# Fitting a nanobody to an L,D-transpeptidase

How do you cover a surface where arginines and lysine sit beside tryptophan, methionine and leucine? Charged groups need polar partners to replace the water they lose, while greasy ones need a close fit. That is the problem at this site on an L,D-transpeptidase from Candidatus Comchoanobacteraceae.

The target sequence: MHSLKKNESCIFILGRIQELRLCHQGQILKYPISTAKRGYGEQHNSFKTPRGWHYVRAIIGKEQPINTFFKARRPSNLSQDISGRILWLCGLESHNHTPQQHSMLRYIYIHGTPRKFLKTPSSIGCINMYNQDIAALCQKIPRYCKVFIDGEE

The starting nanobody: EVQLVESGGGLVQPGGSLRLSCAASGRTFEDLDFGWFRQAPGKGRELVASITDDEDLTYYPDSVEGRFTISRDNAKRMVYLQMNSLRAEDTAVYYCAAVDPEKPGAQFIYWGQGTQVTVSS

Numbering runs sequentially along each chain, without an antibody scheme. Every structure and binding outcome here is a computed prediction, with no affinity measurement behind it. Each mutant is built on, and compared with, the best design so far, called the current lead.

## The CDR3 and CDR2 loops

Does p.Gln107Gly, in CDR3, bind more or less avidly than the starting design? More avidly, by prediction, so it becomes the current lead. The glutamine rests against target His44, whereas glycine only grazes target Arg106. The binder shifts, and its Asp31 gains a salt bridge to target Lys71, though its Thr58 loses a backbone hydrogen bond to target Arg57. Removing the side chain may let the nanobody settle differently.

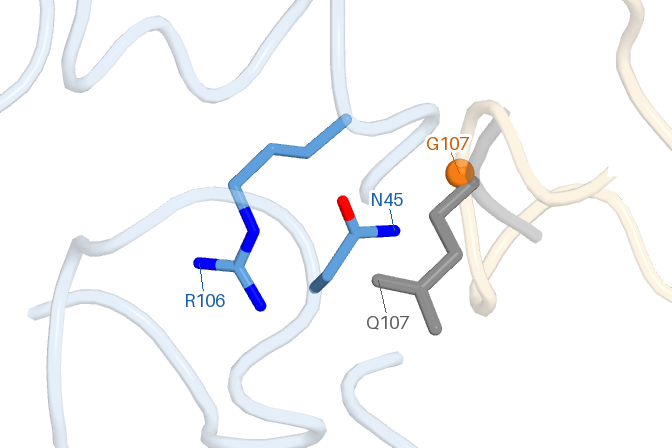
The p.Gln107Gly site near target Asn45 and Arg106, old binder overlaid on the new pose, with the old side chain gray, the new orange and target residues blue. The close-ups each come from a single predicted structure, whose polar contacts are dashed; only those that persist from model to model count as bonds in the text.

Will p.Asp56Gly, in CDR2, let the binder engage more strongly? No, the prediction is far weaker, and the replacement is dropped. The aspartate has no steady target contact, yet the mutant has no reliable pose. Contacts cannot explain this; perhaps glycine loosens the loop.

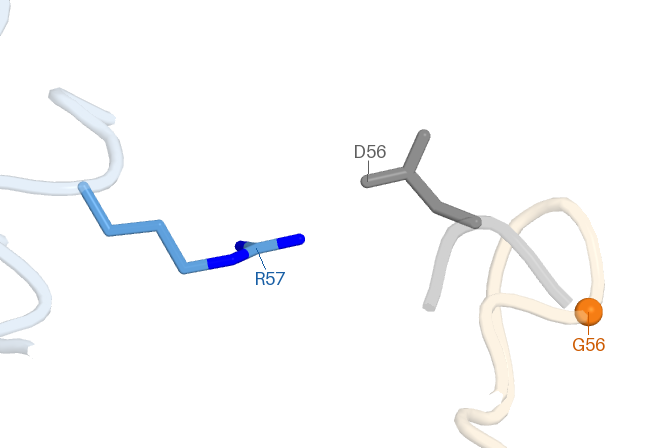
The p.Asp56Gly mutant overlaid on the earlier pose, near target Arg57.

## Facing the target's Lys71–Arg74 loop

Does binding rise after p.Glu102Asn, in CDR3? No, predicted binding stays about flat, and the current lead stands. Glutamate lies against target Lys71 and forms a salt bridge with it; the shorter, neutral asparagine only brushes Lys71 and Gln80. New contacts nearby, including binder Lys103 against target Ile124, may offset the loss.

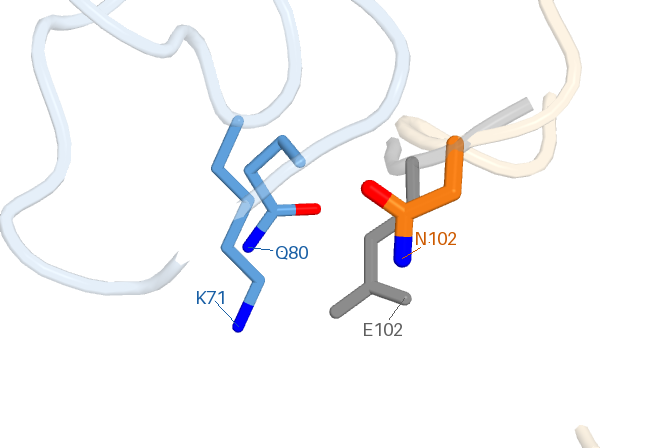
The p.Glu102Asn replacement beside target Lys71 and Gln80.

Is p.Asp53His, in CDR2, a gain or a loss? Seemingly a large gain in modelled binding, and it is carried forward. Aspartate forms salt bridges with target Arg73 and Arg74. Histidine hydrogen-bonds to both, and also to the backbone of target Ala72, while packing against Ala72 and Arg74. A ring that offers both surface and hydrogen bonds appears to suit this loop better than charge alone.

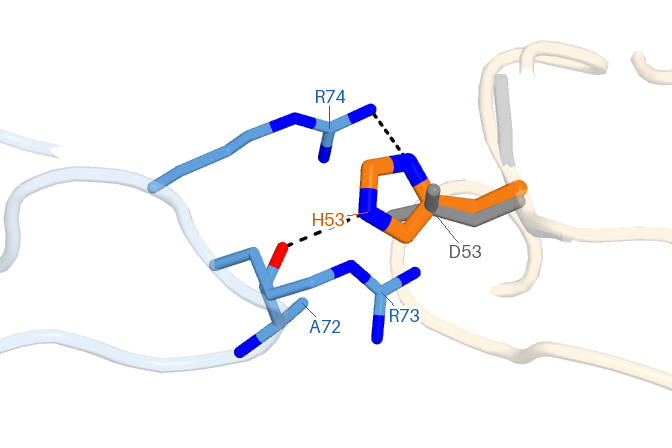
The p.Asp53His replacement with target Ala72, Arg73 and Arg74.

## Along CDR3

Does p.Ala106Gly strengthen binding? No, predicted binding gets much weaker, so alanine stays. It touches target Phe47 and makes a backbone hydrogen bond to target Asn45; glycine bonds to target His44 instead. The pose moves, and binder His53 loses its hydrogen bond to target Arg73. In this setting, the methyl group may help position the loop.

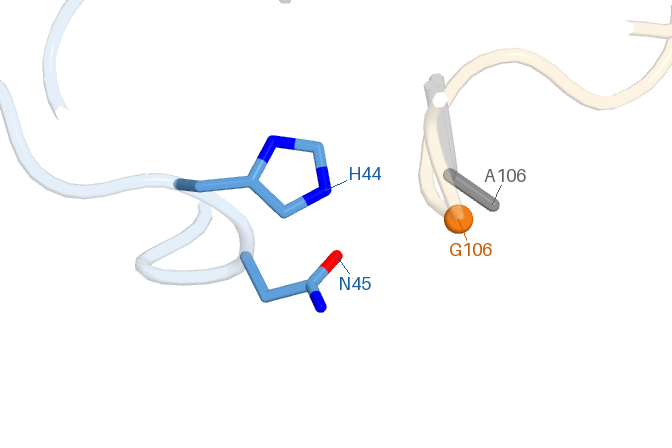
The p.Ala106Gly site near target His44 and Asn45, old binder overlaid on the new pose.

If we make p.Glu102Asn again, now alongside His53, do we lose affinity? Yes, predicted affinity falls sharply, and glutamate is kept. Here it packs against target Lys71 and Gln80, which asparagine scarcely reaches. Binder Asp56 also loses the salt bridge it now makes with target Arg57, and binder Leu57 leaves target Trp88 and Met104. The same replacement can evidently cost very different amounts in different backgrounds.

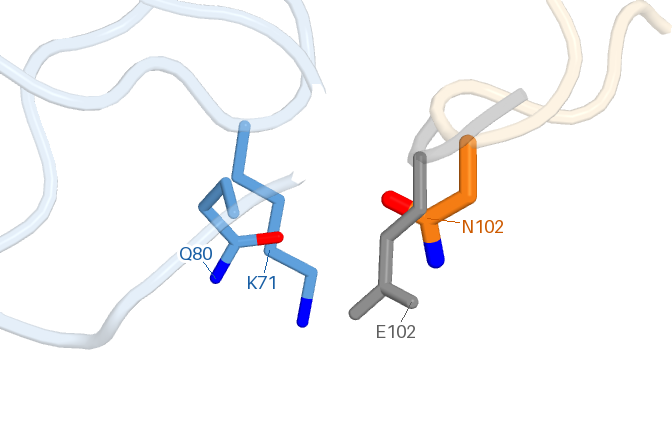
The p.Glu102Asn replacement in the His53 background, with target Lys71 and Gln80.

Does combining p.Pro101Val, p.Pro104Ser and p.Ala106Leu give more or less avid binding? Far less avid in the model, so all are discarded. Binder Pro101 contacts target Lys71 and Ala72, with a backbone hydrogen bond to the latter; valine keeps only the Ala72 packing. Binder Pro104 sits against target Ile82, Tyr107 and Tyr109, while serine retains just Tyr107. Leucine trades alanine's contacts with target Asn45 and Phe47 for a backbone bond to His44. Losing two rigid prolines could underlie the shifted pose, but no single replacement can be blamed.

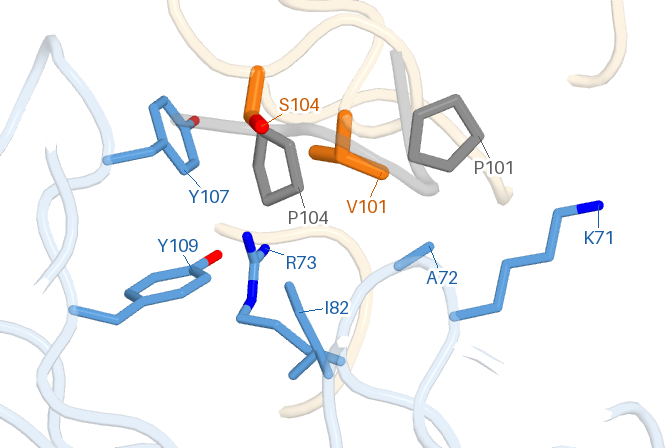
The p.Pro101Val and p.Pro104Ser replacements, with target residues including Lys71, Ala72, Ile82, Tyr107 and Tyr109.

Will p.Val99Ala let the binder engage more strongly? No, less strongly by prediction, and valine stays. Both side chains pack against target Tyr107, but with the smaller one the pose moves. Binder Asp31 leaves target Ala72, binder Asp33 stops packing against target Tyr107, and the Asp56 salt bridge to target Arg57 breaks. New backbone hydrogen bonds from binder Gly105 apparently do not compensate.

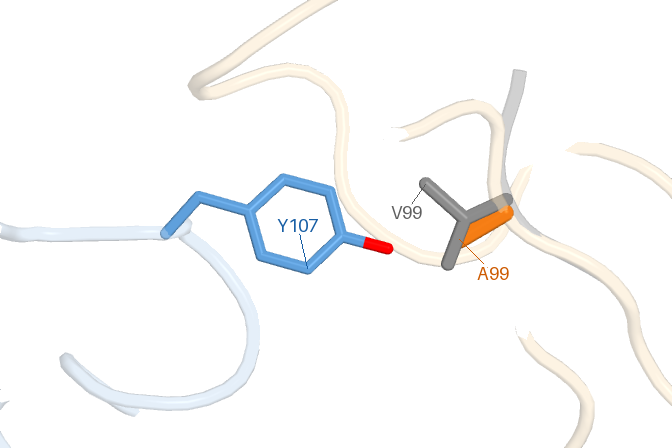
The p.Val99Ala site at target Tyr107, old binder overlaid on the new pose.

Does binding rise after p.Val99Ala, p.Lys103Arg and p.Ala106Gly together? Yes, predicted binding rises, making this mutant the current lead. Binder Ala99 still meets target Tyr107. Where lysine grazed target Ile124, arginine hydrogen-bonds to target Asn45. Glycine gives up alanine's backbone bond to Asn45 and its Phe47 packing, and lightly touches target Asn45, Leu105, Arg106 and Tyr107.

In the shifted pose, binder framework residue Phe37 reaches target Leu105, and binder Asp54 pairs with target Arg73. Two of these replacements are unfavorable alone, so the three may cooperate. Arginine is never introduced by itself, and the credit belongs to the set.

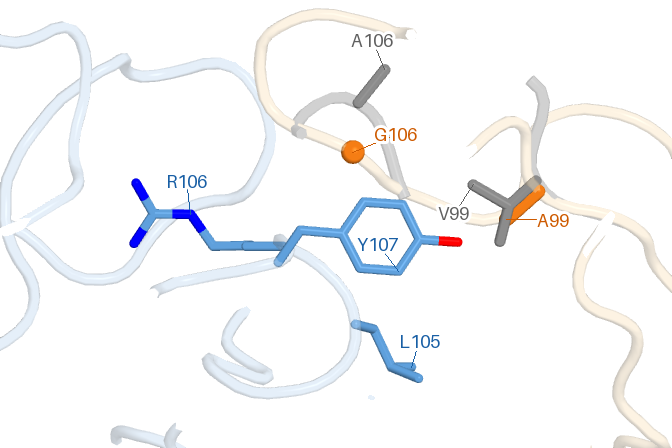
The p.Val99Ala and p.Ala106Gly sites near target Leu105, Arg106 and Tyr107, old binder overlaid on the new pose.

## Around target Trp88, Cys90, Met104 and Leu105

Is p.Tyr59Gln, in CDR2, a gain or a loss? Seemingly a large loss in predicted binding, so tyrosine remains. It packs against target Cys90 and Met104. Glutamine keeps Met104 and hydrogen-bonds to target Tyr55, but loses Cys90, while binder Thr58 loses its backbone bond to target Arg57. A flexible amide probably fills this largely nonpolar spot less well.

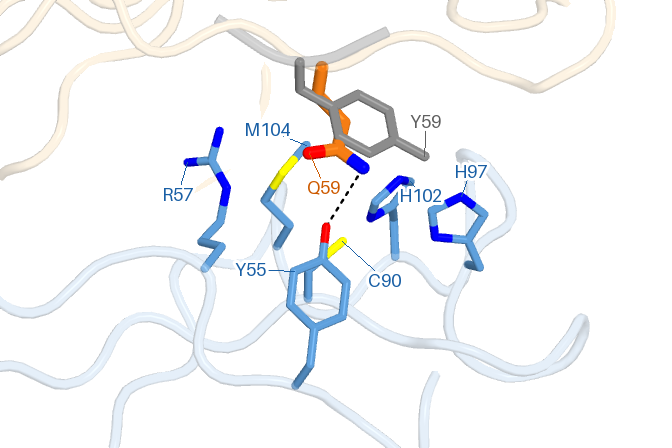
The p.Tyr59Gln replacement, with target residues including Tyr55, Arg57, Cys90 and Met104.

Do p.Thr52His in CDR2, plus p.Pro101Asn and p.Phe108Ile in CDR3, strengthen binding? No, computed binding is far weaker, and none is retained. Histidine meets target Trp88 as threonine does, and asparagine keeps proline's contact with target Ala72 while adding Tyr107. Isoleucine, however, loses phenylalanine's hold on target Leu105, and binder Glu102 detaches from target Lys71 and Ala72. Either loss could matter; this mutant cannot separate them.

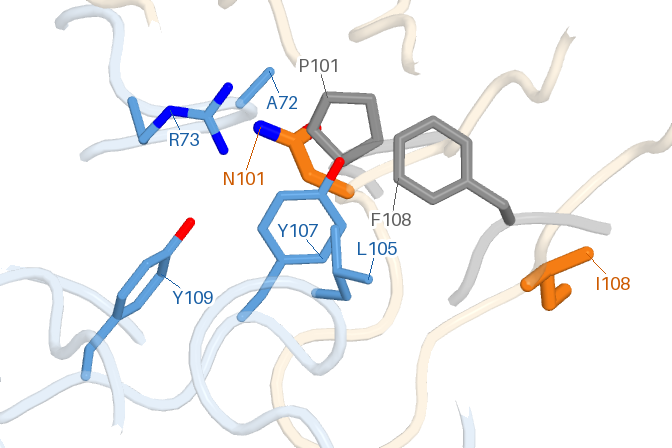
The p.Pro101Asn and p.Phe108Ile replacements, with target residues including Ala72, Leu105 and Tyr107.

If we make p.Tyr59Phe in CDR2, with p.Asp100Phe and p.Pro101Lys in CDR3, do we lose affinity? Yes, expected affinity falls steeply, and the current lead stands. Beforehand, binder Tyr59 packs against target Cys90 and Met104, binder Asp100 skims target Tyr107, and binder Pro101 rests on target Ala72. The mutant has no dependable pose to compare. Lysine beside a positively charged target loop is one suspect, but the cause is unresolved.

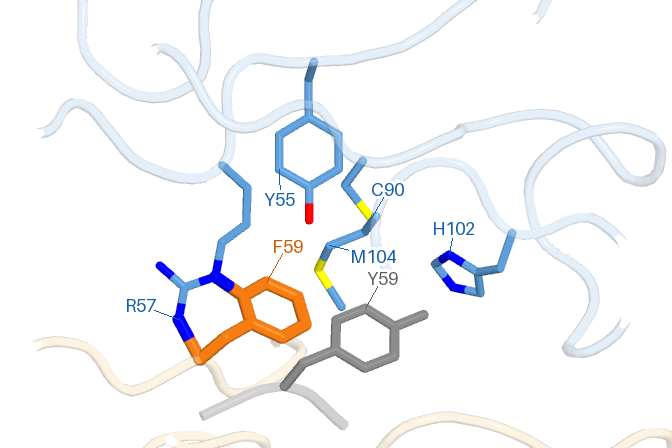
The p.Tyr59Phe replacement, with target residues including Tyr55, Cys90 and Met104.

## Near target Asn45, Tyr107 and Arg57

Does p.Arg103Trp, in CDR3, bind more or less avidly? Less avidly, the model says, so arginine stays. Its hydrogen bond to target Asn45 disappears, and tryptophan finds no steady contact. A long, flexible hydrogen-bond donor seems better suited here than a bulky ring.

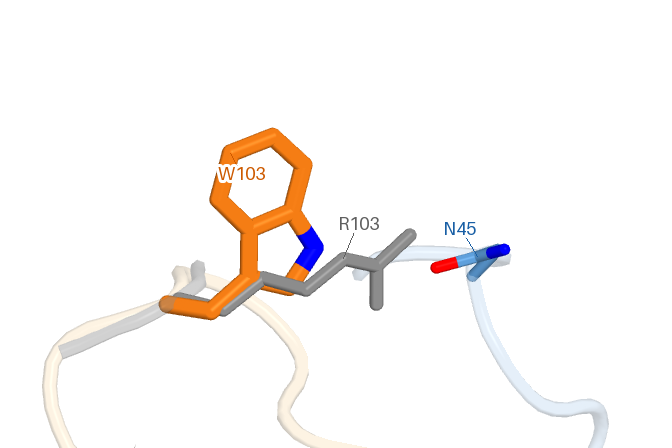
The p.Arg103Trp replacement near target Asn45.

Will p.Asp100Val, also in CDR3, let the binder engage more strongly? No, less strongly by prediction, and it is set aside. Both residues only graze target Tyr107, but binder Glu102 loses its packing and hydrogen bond with target Ala72. Aspartate may act indirectly, by supporting the loop's shape.

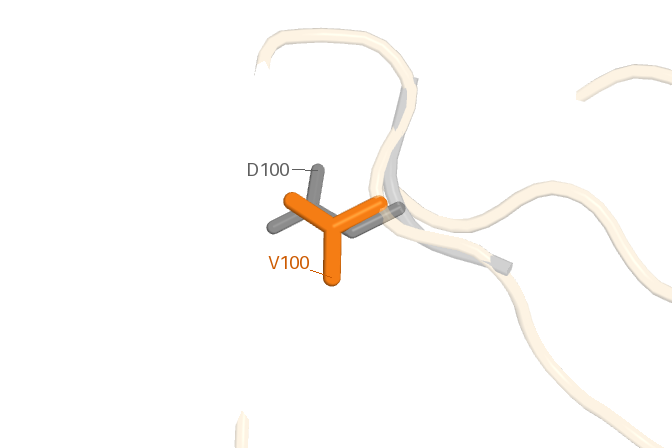
The p.Asp100Val replacement, with no target residue close enough to draw.

Does binding rise after p.Leu57Val, in CDR2? No, predicted binding falls a long way, and leucine is kept. It packs against target Arg57, which the shorter valine hardly reaches. Reach probably matters, although this small contact change does not fully explain so large a drop.

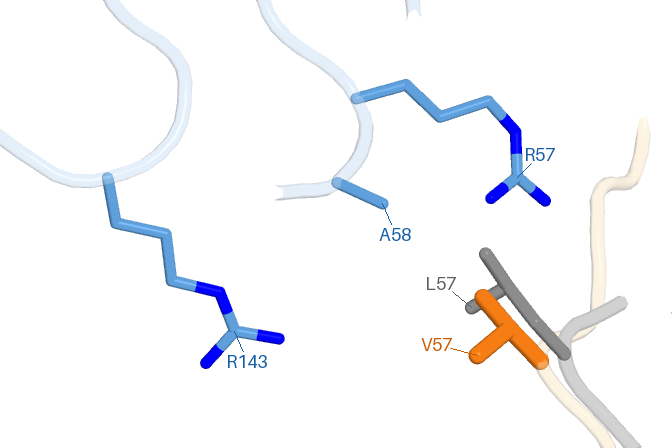
The p.Leu57Val replacement near target Arg57, Ala58 and Arg143.

## What this target wants

The best design overall carries p.Asp53His, p.Val99Ala, p.Lys103Arg, p.Ala106Gly and p.Gln107Gly. It is predicted to bind far better than the start, with a confidently modelled interface.

The final sequence: EVQLVESGGGLVQPGGSLRLSCAASGRTFEDLDFGWFRQAPGKGRELVASITHDEDLTYYPDSVEGRFTISRDNAKRMVYLQMNSLRAEDTAVYYCAAADPERPGGGFIYWGQGTQVTVSS

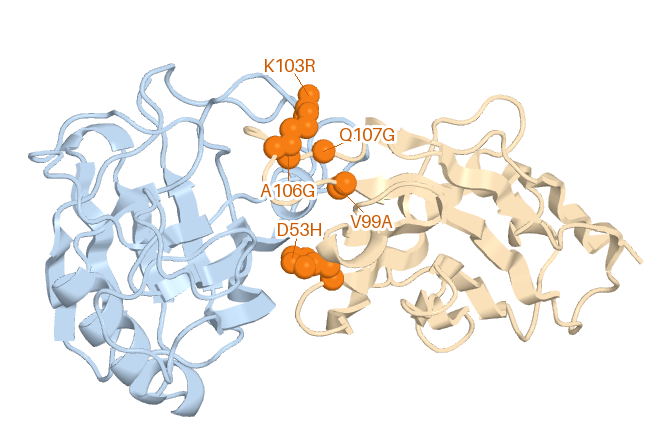
The final complex, target pale blue and binder pale orange, with side chains that differ from the start as orange spheres.

Against the target's Lys71–Arg74 loop, the predictions favor histidine at binder position 53 and glutamate at 102, with binder Asp31, Asp33 and Asp54 supplying salt bridges. Elsewhere they favor close packing: binder Tyr59 on target Cys90 and Met104, and binder Leu57 on target Arg57. Binder Phe37, Leu47 and Phe108 cover target Leu105, and binder Thr52 meets target Trp88, though none of these four is tested alone.

In CDR3, the models favor glycine at 107 and arginine at 103 reaching target Asn45. The smaller Ala99 and Gly106 are favored only as a set with that arginine.

The predictions argue against shortening binder Leu57 or Glu102, putting glutamine at 59 or tryptophan at 103, and swapping Asp56 for glycine or Asp100 for valine, even though those aspartates make little direct contact. Every mutant that replaces binder Pro101 also fares much worse, always alongside other replacements, so keeping that proline is the cautious choice.